The target is an endonuclease domain-containing protein from an uncultured Selenomonas species, and the sequence used may be just one domain of it. The binder was a nanobody, with residues numbered sequentially along each chain.

Target: MRHFRATPYAKARSKELRRDMTASERHLWYDYLSKHTPRFHRQRPIGPYVADFFCPDATLIIELDGDVHGGEAQIQHDDQRTHYLENYGFRIIRFRSKDIFKNFEGICAEIENAIGDPTIKGKRY

Starting nanobody: EVQLVESGGGLVQPGGSLRLSCAASGRTFGTFYMGWYRQAPGKGRELVAGIYVRTGRTGYADSVKGRFTISRDNAKNTLYLQMNSLRPEDTAVYYCAFLGFEDDDDDDDIVIYWGQGTLVTVSS

Predicted complex (target, then binder):
């Protein structure tokens, strides 16, 4: 039996990232995802990585590209990260941080589409 | 401790059918995803089909859409994969996996439990 456990580094990093969220992360979280059903988690450790946002019921990871906070660490190595996570059934979609403010309604619509359609993975919007 | 046991693999001719079963015992965590994966010789393990537990929605790899059907029996804690119109390229060891939280706490680790695998050979 193989376990898929968060590393101690990822757990500590997760707590730090929750405390120091970027403006775009705060906007997406507090104005949409925190109120969502099915539920989202923020800054969720998954194995060696920390997902910006994660919906367990859809097995969906949302990442904001270009954020210094979320984009500097493991997210900038996105091909290896995407392959690793997709091999376990996670789906990853990515948005540019500046689009969170410029096209918020469009981003929320794409998230709803991805929750409802399990074939959507690996998209960058 | 959670254990997953696959069964139903074997040798079958092209165009044939098999039904795989995955029985879970000792399950103690909040499962949110159940899937079938396969690993062909010399290749990486790939997701074939999955069920999103809370919504009941299913997803399939393009290579198996229309031929394979994933389902579960809520009463027996069992996951199934019905494989129809089998092709030689479906030959692989098939694994089931349950993805979930280890405990019911909010900061639970996400864990995955794998079965031992069952061999499916599709050959003339």
């Amino acid at each position: 039996m193989r376990h898929f456990r968060a590393t101690p580094y990822a757990k500590a990093r997760s707590k730090e990232l929750r405390r120091d969220m970027t403006a775009s992360e705060r906007h997406l979280w507090y104005d949409y995802l925190s109120k969502h059903t099915p539920r989202f988690h923020r800054q969720r450790p998954i194995g060696p990585y920390v997902a910006d946002f994660f919906c367990p019921d859809a097995t969906l990871i949302i990442e904001l590209d270009g954020d210094v906070h979320g984009g500097e660490a493991q997210i900038q190595h996105d091909d290896q990260r995407t392959h690793y996570l997709e091999n376990y059934g996670f789906r990853i979609i990515r948005f540019r941080s500046k689009d969170i403010f410029k096209n918020f309604e469009g981003i929320c619509a794409e998230i709803e589409n991805a929750i409802g359609d399990p074939t959507i993975k690996g998209k960058r919007y | 401790e959670v254990q997953l046991v696959e069964s139903g693999g074997g040798l079958v001719q092209p165009g044939g059918s098999l039904r795989l079963s995955c029985a879970a015992s000792g399950r103690t965590f909040g499962t949110f995803y159940m899937g079938w994966y396969r690993q062909a010789p010399g290749k990486g393990r790939e997701l074939v089909a999955g069920i999103y537990v809370r919504t009941g929605r299913t997803g399939y790899a393009d290579s198996v859409k229309g031929r394979f059907t994933i389902s579960r029996d809520n009463a027996k804690n069992t996951l199934y994969l019905q494989m129809n119109s089998l092709r030689p390229e479906d030959t692989a060891v098939y694994y089931c996996a349950f993805l979930g939280f280890e405990d019911d706490d909010d900061d639970d680790d996400i864990v995955i439990y794998w079965g031992q695998g069952t061999l499916v050979t599709v050959s003339s």

The site on the target combined a nonpolar patch (Phe4, Ile46, Phe54, Pro56, Tyr88, Phe90), basic residues (Arg5, Lys11, Arg44), and a flank running from Asp57 and Thr59 to Gly116 and Pro118. The starting nanobody reached the patch with CDR1, CDR3 and framework side chains, the basic residues with an acidic stretch of CDR3, and the flank mainly with CDR2.

Every structure described here is a computed model, and every binding outcome is a prediction drawn from those models. Each variant was built on and compared with the template, the best design up to that point.

## Variant 1

L99I/F101M/D107E, all in CDR3, left the modelled likelihood of binding about the same, and the template stayed. Ile99 only grazed target Phe90, where leucine had rested. Met101 kept phenylalanine's contact with target Pro56 but not with His41 or Arg44. The longer Glu107 formed salt bridges to target Lys15 and Arg18, while binder Asp106 lost its bridge to target Arg39. The gains and losses may have cancelled.

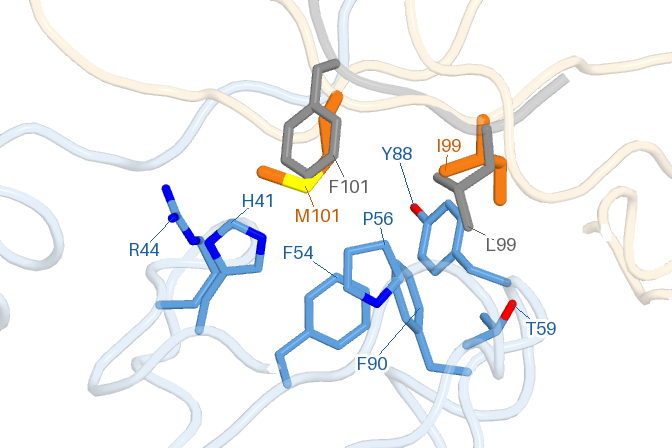
F101M and L99I near target His41, Arg44, Pro56 and Phe90, with old side chains gray, new ones orange and target residues blue. The close-ups each come from a single predicted structure, whose polar contacts are dashed; some don't hold up in repeat predictions, and the text doesn't count them.

## Variant 2

With F101Y/D109Y/I110L in CDR3, the model rated binding far less likely and could not place the nanobody reliably. Binder Asp109 had paired with target Arg5 and Lys11, which a neutral tyrosine cannot do. Binder Ile110 had nestled against target Arg44, Ile46 and Phe54, and Phe101 lay close by. Lost charge and altered shape were both plausible causes.

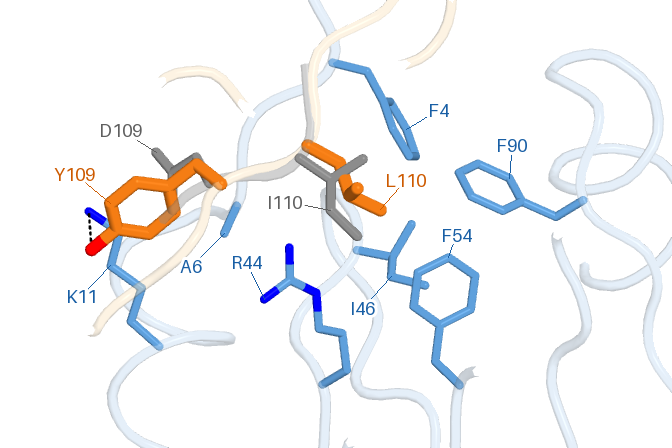
I110L and D109Y beside target Lys11, Arg44, Ile46 and Phe54.

## Variant 3

Y52D/R57G/I112Y was much less likely to bind, by the model, and gave no dependable complex. In CDR2, Tyr52 had covered target Asp57, Ala58, Thr59 and Pro118, and Arg57 had hydrogen-bonded to the backbone of target Gly116. Aspartate at 52 may have been repelled by the target's own aspartate. In CDR3, tyrosine also added bulk where Ile112 had met target Phe4 and Tyr88.

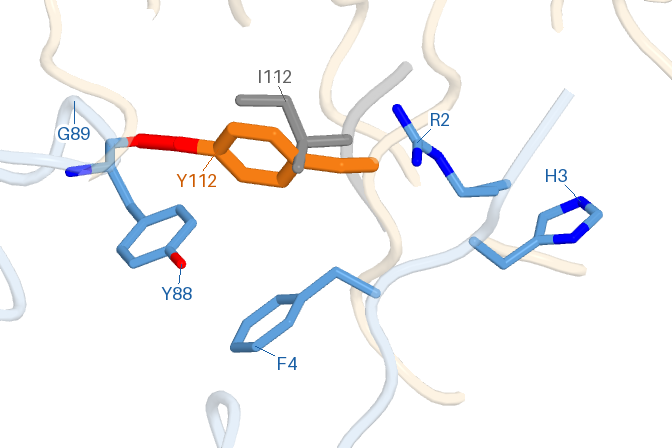
I112Y near target His3, Phe4 and Tyr88.

## Variant 4

F32W/D109N/I110V sharply lowered the predicted chance of binding, leaving the docking uncertain. Tryptophan enlarged the CDR1 ring that had lain on target Phe54, Pro56 and Thr59. In CDR3, asparagine removed the charge facing target Arg5 and Lys11, and valine shortened the side chain against target Ile46 and Phe54. As in variant 2, positions 109 and 110 changed together, so their effects could not be separated.

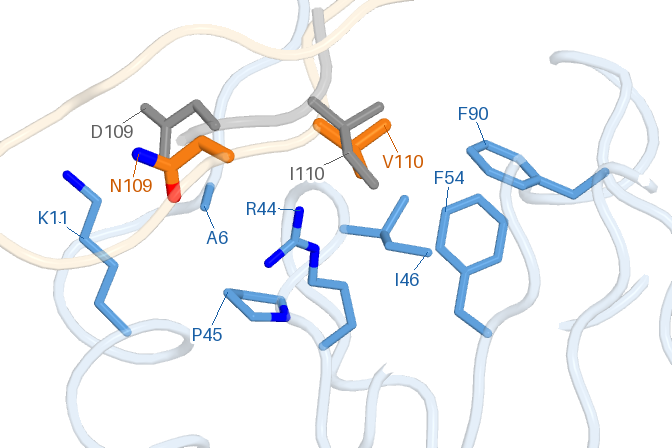
I110V and D109N beside target Lys11, Arg44, Ile46 and Phe54.

## Variant 5

Y33F/D106K was more likely to bind, by the model, and became the template. In CDR1, Phe33 kept the contact with target Gly89 without needing a hydroxyl. In CDR3, Lys106 gave up aspartate's salt bridge to target Arg39 and backbone hydrogen bond to Arg44, and merely brushed target His41 and Arg44. These contacts did not explain the gain, although lysine may have eased repulsion within the very acidic loop.

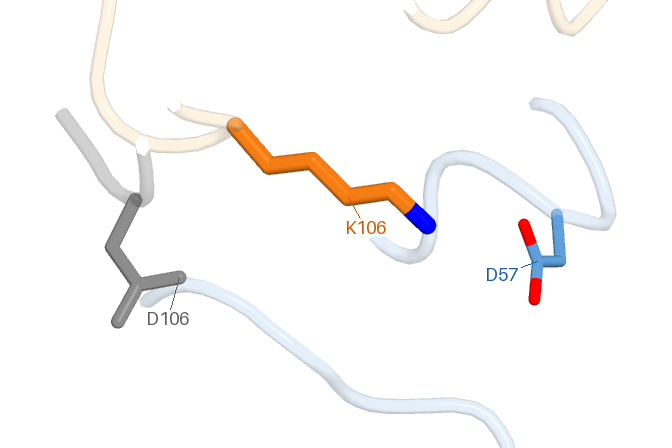
D106K with target Asp57, the old binder laid onto the new pose.

## Variant 6

The CDR1 pair F32L/F33Y made binding less likely in the model and was dropped. Leu32 held on to target Pro56 but no longer reached Phe54 or Thr59. The restored Tyr33 touched target Tyr88 and Gly89, while framework Tyr37 lost its hydrogen bond and packing with target Tyr88, and binder Ile112 left target His3. Leucine probably covered the patch less well than a ring, though the reversal at 33 may have contributed.

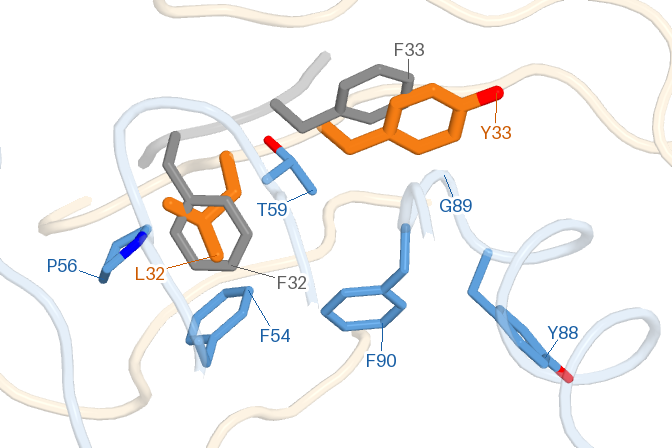
F32L and F33Y near target Phe54, Pro56, Thr59, Tyr88 and Gly89.

## Variant 7

Predicted binding became far less likely with R54P/R57G/E102A, and no trustworthy arrangement emerged. The substitutions removed CDR2 Arg54's salt bridge to target Asp57, CDR2 Arg57's hold on target Gly116 and Pro118, and CDR3 Glu102's salt bridge to target Arg5. Proline and glycine could also have changed the shape of CDR2.

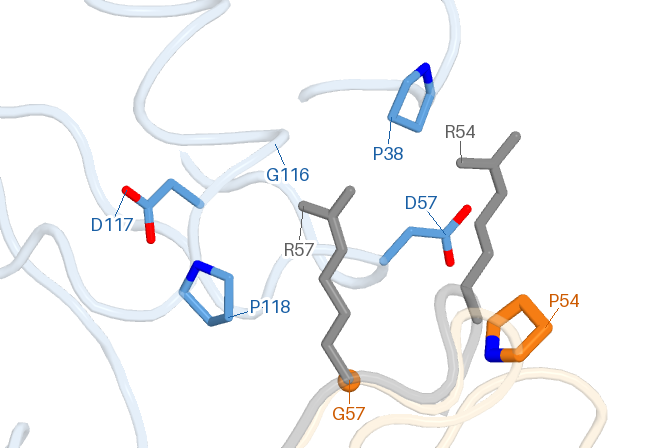
R57G and R54P near target Asp57, Gly116 and Pro118, the variant laid onto the earlier design's pose.

## Variant 8

The model judged F33L/Y52S/F101P much less likely to bind and could not settle on a complex. Each CDR lost an aromatic ring: Phe33 from target Gly89, Tyr52 from target Thr59 and Pro118, and Phe101 from target His41, Arg44 and Pro56. The smaller replacements presumably left too little surface in contact.

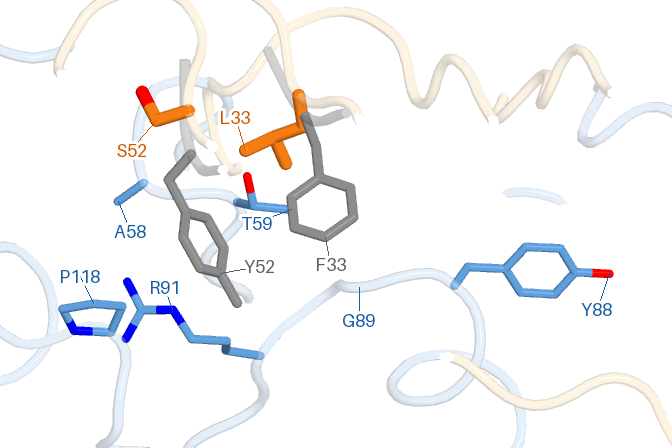
F33L and Y52S near target Thr59, Gly89 and Pro118, the variant laid onto the earlier design's pose.

## Variant 9

R57N, alone in CDR2, raised the predicted likelihood of binding and was carried forward. The shorter Asn57 stayed against target Pro118 but lost arginine's hydrogen bond and packing with target Gly116. Meanwhile, framework Leu47 gained a backbone hydrogen bond to target Asn87. The benefit may therefore have come from a small shift in how the nanobody sat.

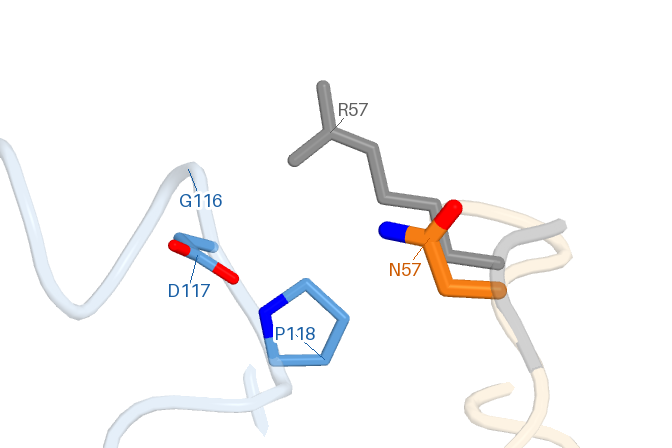
R57N beside target Gly116, Asp117 and Pro118.

## Variant 10

L99Y in CDR3 was far less likely to bind, by the model, so the template stayed. Leu99 had rested on target Phe90, and with the larger, partly polar tyrosine the nanobody could not be positioned with confidence. The loss belonged to this substitution on this template, but no contacts were available to show why.

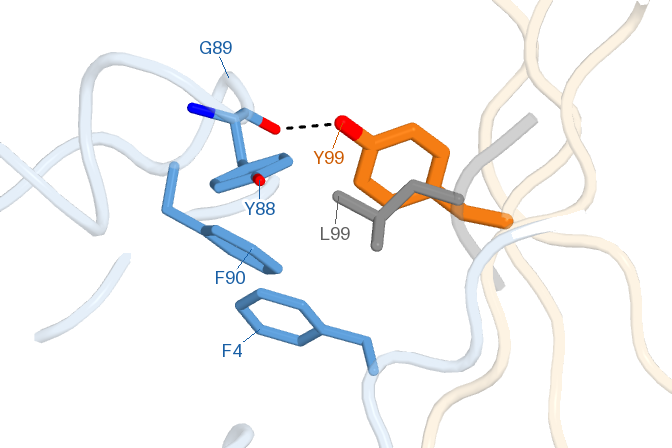
L99Y near target Phe4, Tyr88, Gly89 and Phe90.

## Variant 11

Y113F, at the end of CDR3, made no real difference to the modelled chance of binding and was not kept. The ring's contact moved from target Met1 to Arg2. The hydroxyl appeared dispensable beside the target's N-terminus.

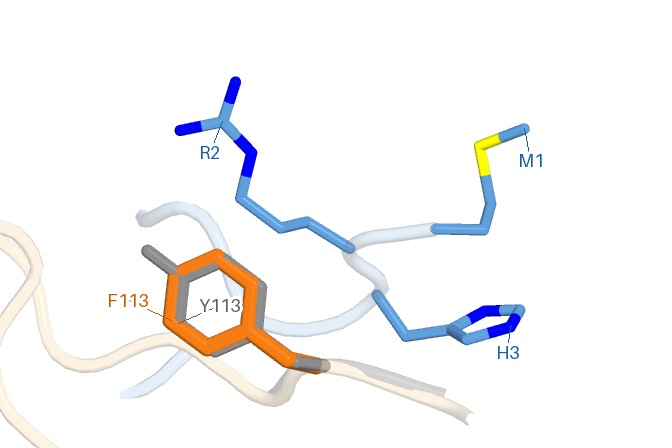
Y113F beside target Met1, Arg2 and His3.

## Variant 12

Y52Q/L99Y/Y113F came out less likely to bind in the model and was set aside. In CDR2, Gln52 hydrogen-bonded to the backbone of target Ala58 but gave up tyrosine's contacts with target Thr59, Gly89, Arg91 and Pro118. In CDR3, Phe113 only skimmed target Met1, while Tyr99 lay against target Tyr88 and Phe90 and hydrogen-bonded to the Tyr88 backbone. Tyrosine could thus fit at 99, although that substitution and the lost ring at 52 both remained possible causes of the decline.

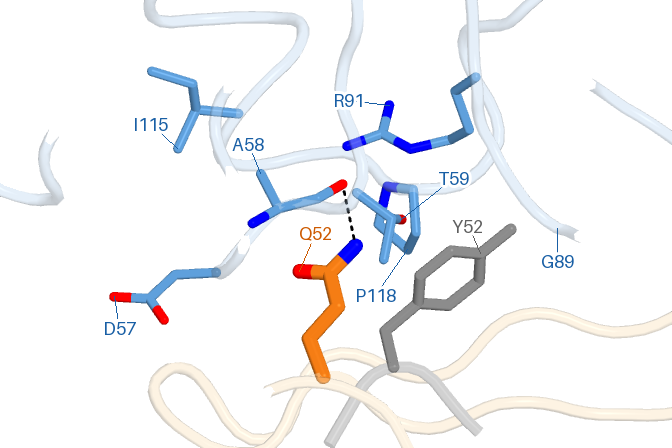
Y52Q near target Ala58, Thr59, Gly89, Arg91 and Pro118.

## Variant 13

F33R/Y52K/F101M made binding much less likely, by the model, and produced no reliable complex. Flexible cations replaced the CDR1 ring on target Gly89 and the CDR2 ring on target Thr59, Arg91 and Pro118, where they may have been repelled by that arginine. Methionine at CDR3 position 101 had been tolerated in variant 1, which made the other substitutions the likelier causes.

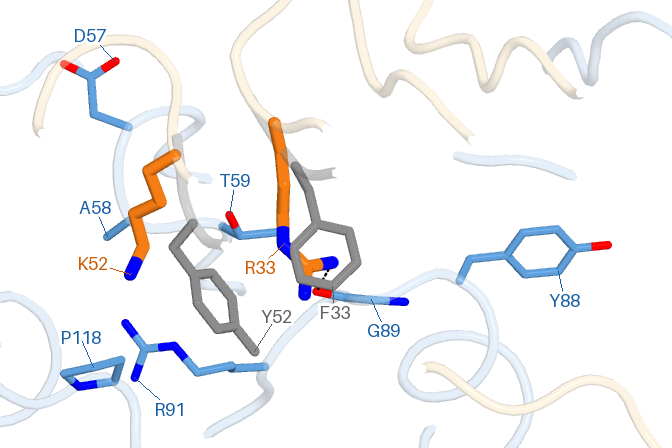
Y52K and F33R near target Thr59, Gly89, Arg91 and Pro118.

## Variant 14

N57R/L99Y/E102D was predicted to be more likely to bind and became the template. Back in CDR2, Arg57 hydrogen-bonded to the backbones of target Ile115 and Gly116 and lay along Pro118. In CDR3, Tyr99 met target Tyr88 and Phe90 and hydrogen-bonded to the Tyr88 backbone, while the shorter Asp102 kept the salt bridge to target Arg5. Binder Phe33 moved from target Gly89 to Thr59, to which binder Tyr52 gained a hydrogen bond.

L99Y had fared badly alone, and removing Arg57 had earlier helped. These positions therefore seemed to depend on their partners, and no single substitution could take the credit.

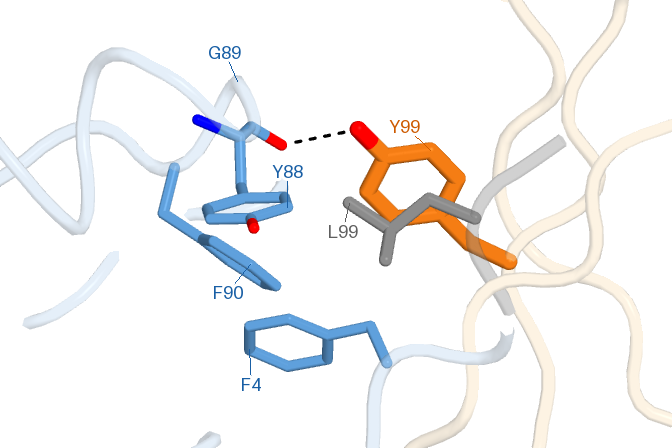
L99Y among target Phe4, Tyr88, Gly89 and Phe90.

## Variant 15

T58W in CDR2 cut the modelled likelihood of binding steeply and was not adopted. Threonine had just grazed target Pro118, and tryptophan found no consistent partner. Binder Tyr52 lost its hydrogen bond to target Thr59, binder Arg54 left target Pro38, and binder Arg57 no longer lay against target Gly116. The bulky ring probably disturbed its CDR2 neighbours, which new contacts with target Gly89 and Phe90 elsewhere did not offset.

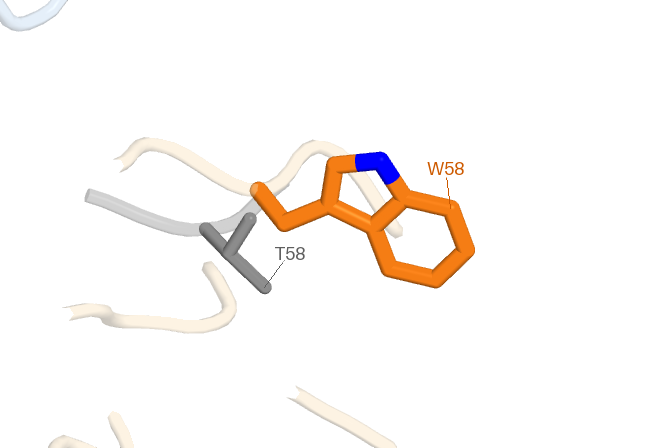
T58W, with no target residue close enough to be drawn.

## Variant 16

By the model, R57N/F101Y/D107P was far less likely to bind. In CDR2, Asn57 made no lasting contact in place of arginine's bonds to target Ile115 and Gly116, although the same substitution had helped an earlier template. In CDR3, Tyr101 only brushed target His41, Arg44 and Pro56, where phenylalanine had sat snugly. Position 107 made little contact before or after, but proline may have constrained the loop.

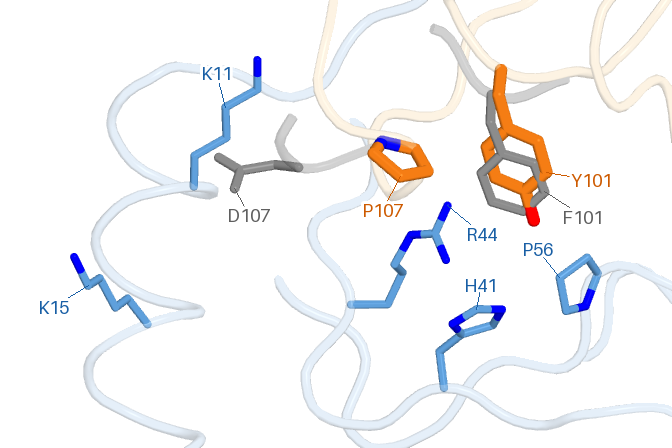
F101Y and D107P near target Lys11, Lys15, His41, Arg44 and Pro56.

## Variant 17

R57L/D105Y left the nanobody much less likely to bind in the model, with its placement unresolved. Leucine's side chain could not supply CDR2's hydrogen bonds to target Ile115 and Gly116, and tyrosine could not replace CDR3 Asp105's salt bridge to target Lys11. Either loss could have mattered.

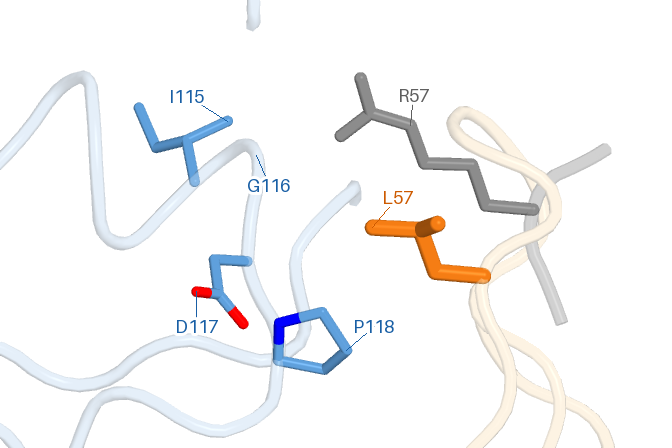
R57L beside target Ile115, Gly116, Asp117 and Pro118.

## Variant 18

For Y52K/V111Y, the model again found binding far less likely. In CDR2, Lys52 still touched target Ala58 and Thr59 but lost the hydrogen bonds to them and the contacts with target Asp57 and Pro118. Binder Arg54 also left target Pro38. In CDR3, Tyr111 added a hydrogen bond to target Arg5 and a contact with His3, so the visible damage pointed to position 52, without isolating it.

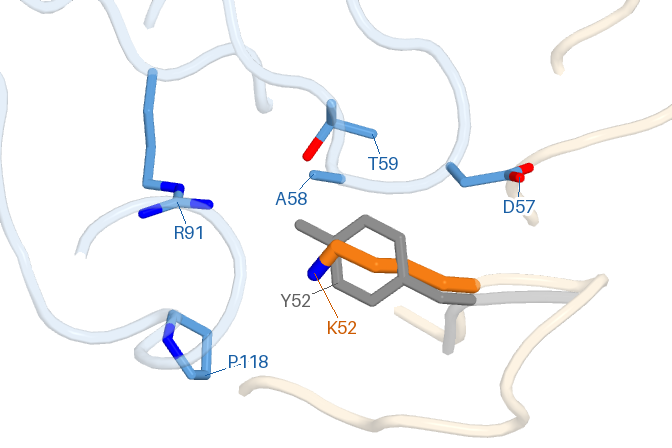
Y52K near target Asp57, Ala58, Thr59, Arg91 and Pro118.

## The resulting design

Variant 14 was the best overall, differing from the start by Y33F/L99Y/E102D/D106K. Its interface was confidently modelled, and it was predicted to be far more likely to bind than the starting nanobody.

Final nanobody: EVQLVESGGGLVQPGGSLRLSCAASGRTFGTFFMGWYRQAPGKGRELVAGIYVRTGRTGYADSVKGRFTISRDNAKNTLYLQMNSLRPEDTAVYYCAFYGFDDDDKDDDIVIYWGQGTLVTVSS

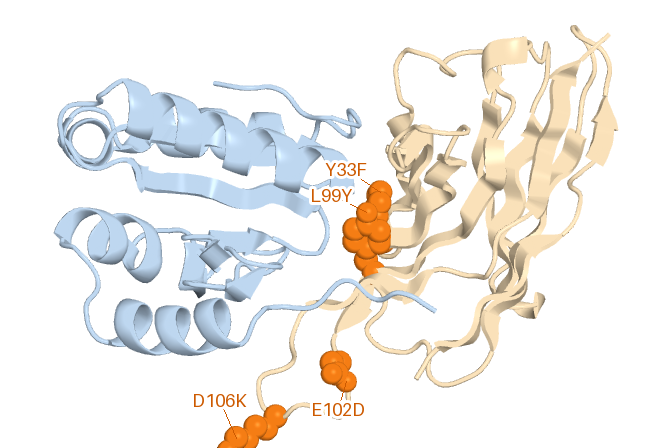
The whole final complex, with the target pale blue, the binder pale orange and the side chains that differ from the start as orange spheres.

## What the predictions favored

The preferred binder covered the target's nonpolar patch with rings and branched side chains. Binder Phe32 and Ile110 shared target Phe54, binder Phe101 lay on target His41, Arg44 and Pro56, and binder Ile112 and Trp114 met target Phe4 and Tyr88. Binder Tyr37 and Tyr99 both hydrogen-bonded to the backbone of target Tyr88.

Charge complementarity surrounded this core, with binder Asp102 facing target Arg5, binder Asp105 and Asp109 facing target Lys11, and binder Arg54 facing target Asp57. Not every acid was needed, since binder position 106 accepted lysine. On the flank, the predictions favored binder Tyr52 across target Thr59 and Pro118. Every variant replacing it fared worse, though always alongside other substitutions.

The predictions argued against tryptophan at binder position 58, stripping several aromatic rings at once, and combinations that neutralized the acids facing target Arg5 and Lys11. Binder positions 57 and 99 were best judged together with 102: Asn57 suited the template carrying Leu99 and Glu102, while the most favored design combined Arg57, Tyr99 and Asp102.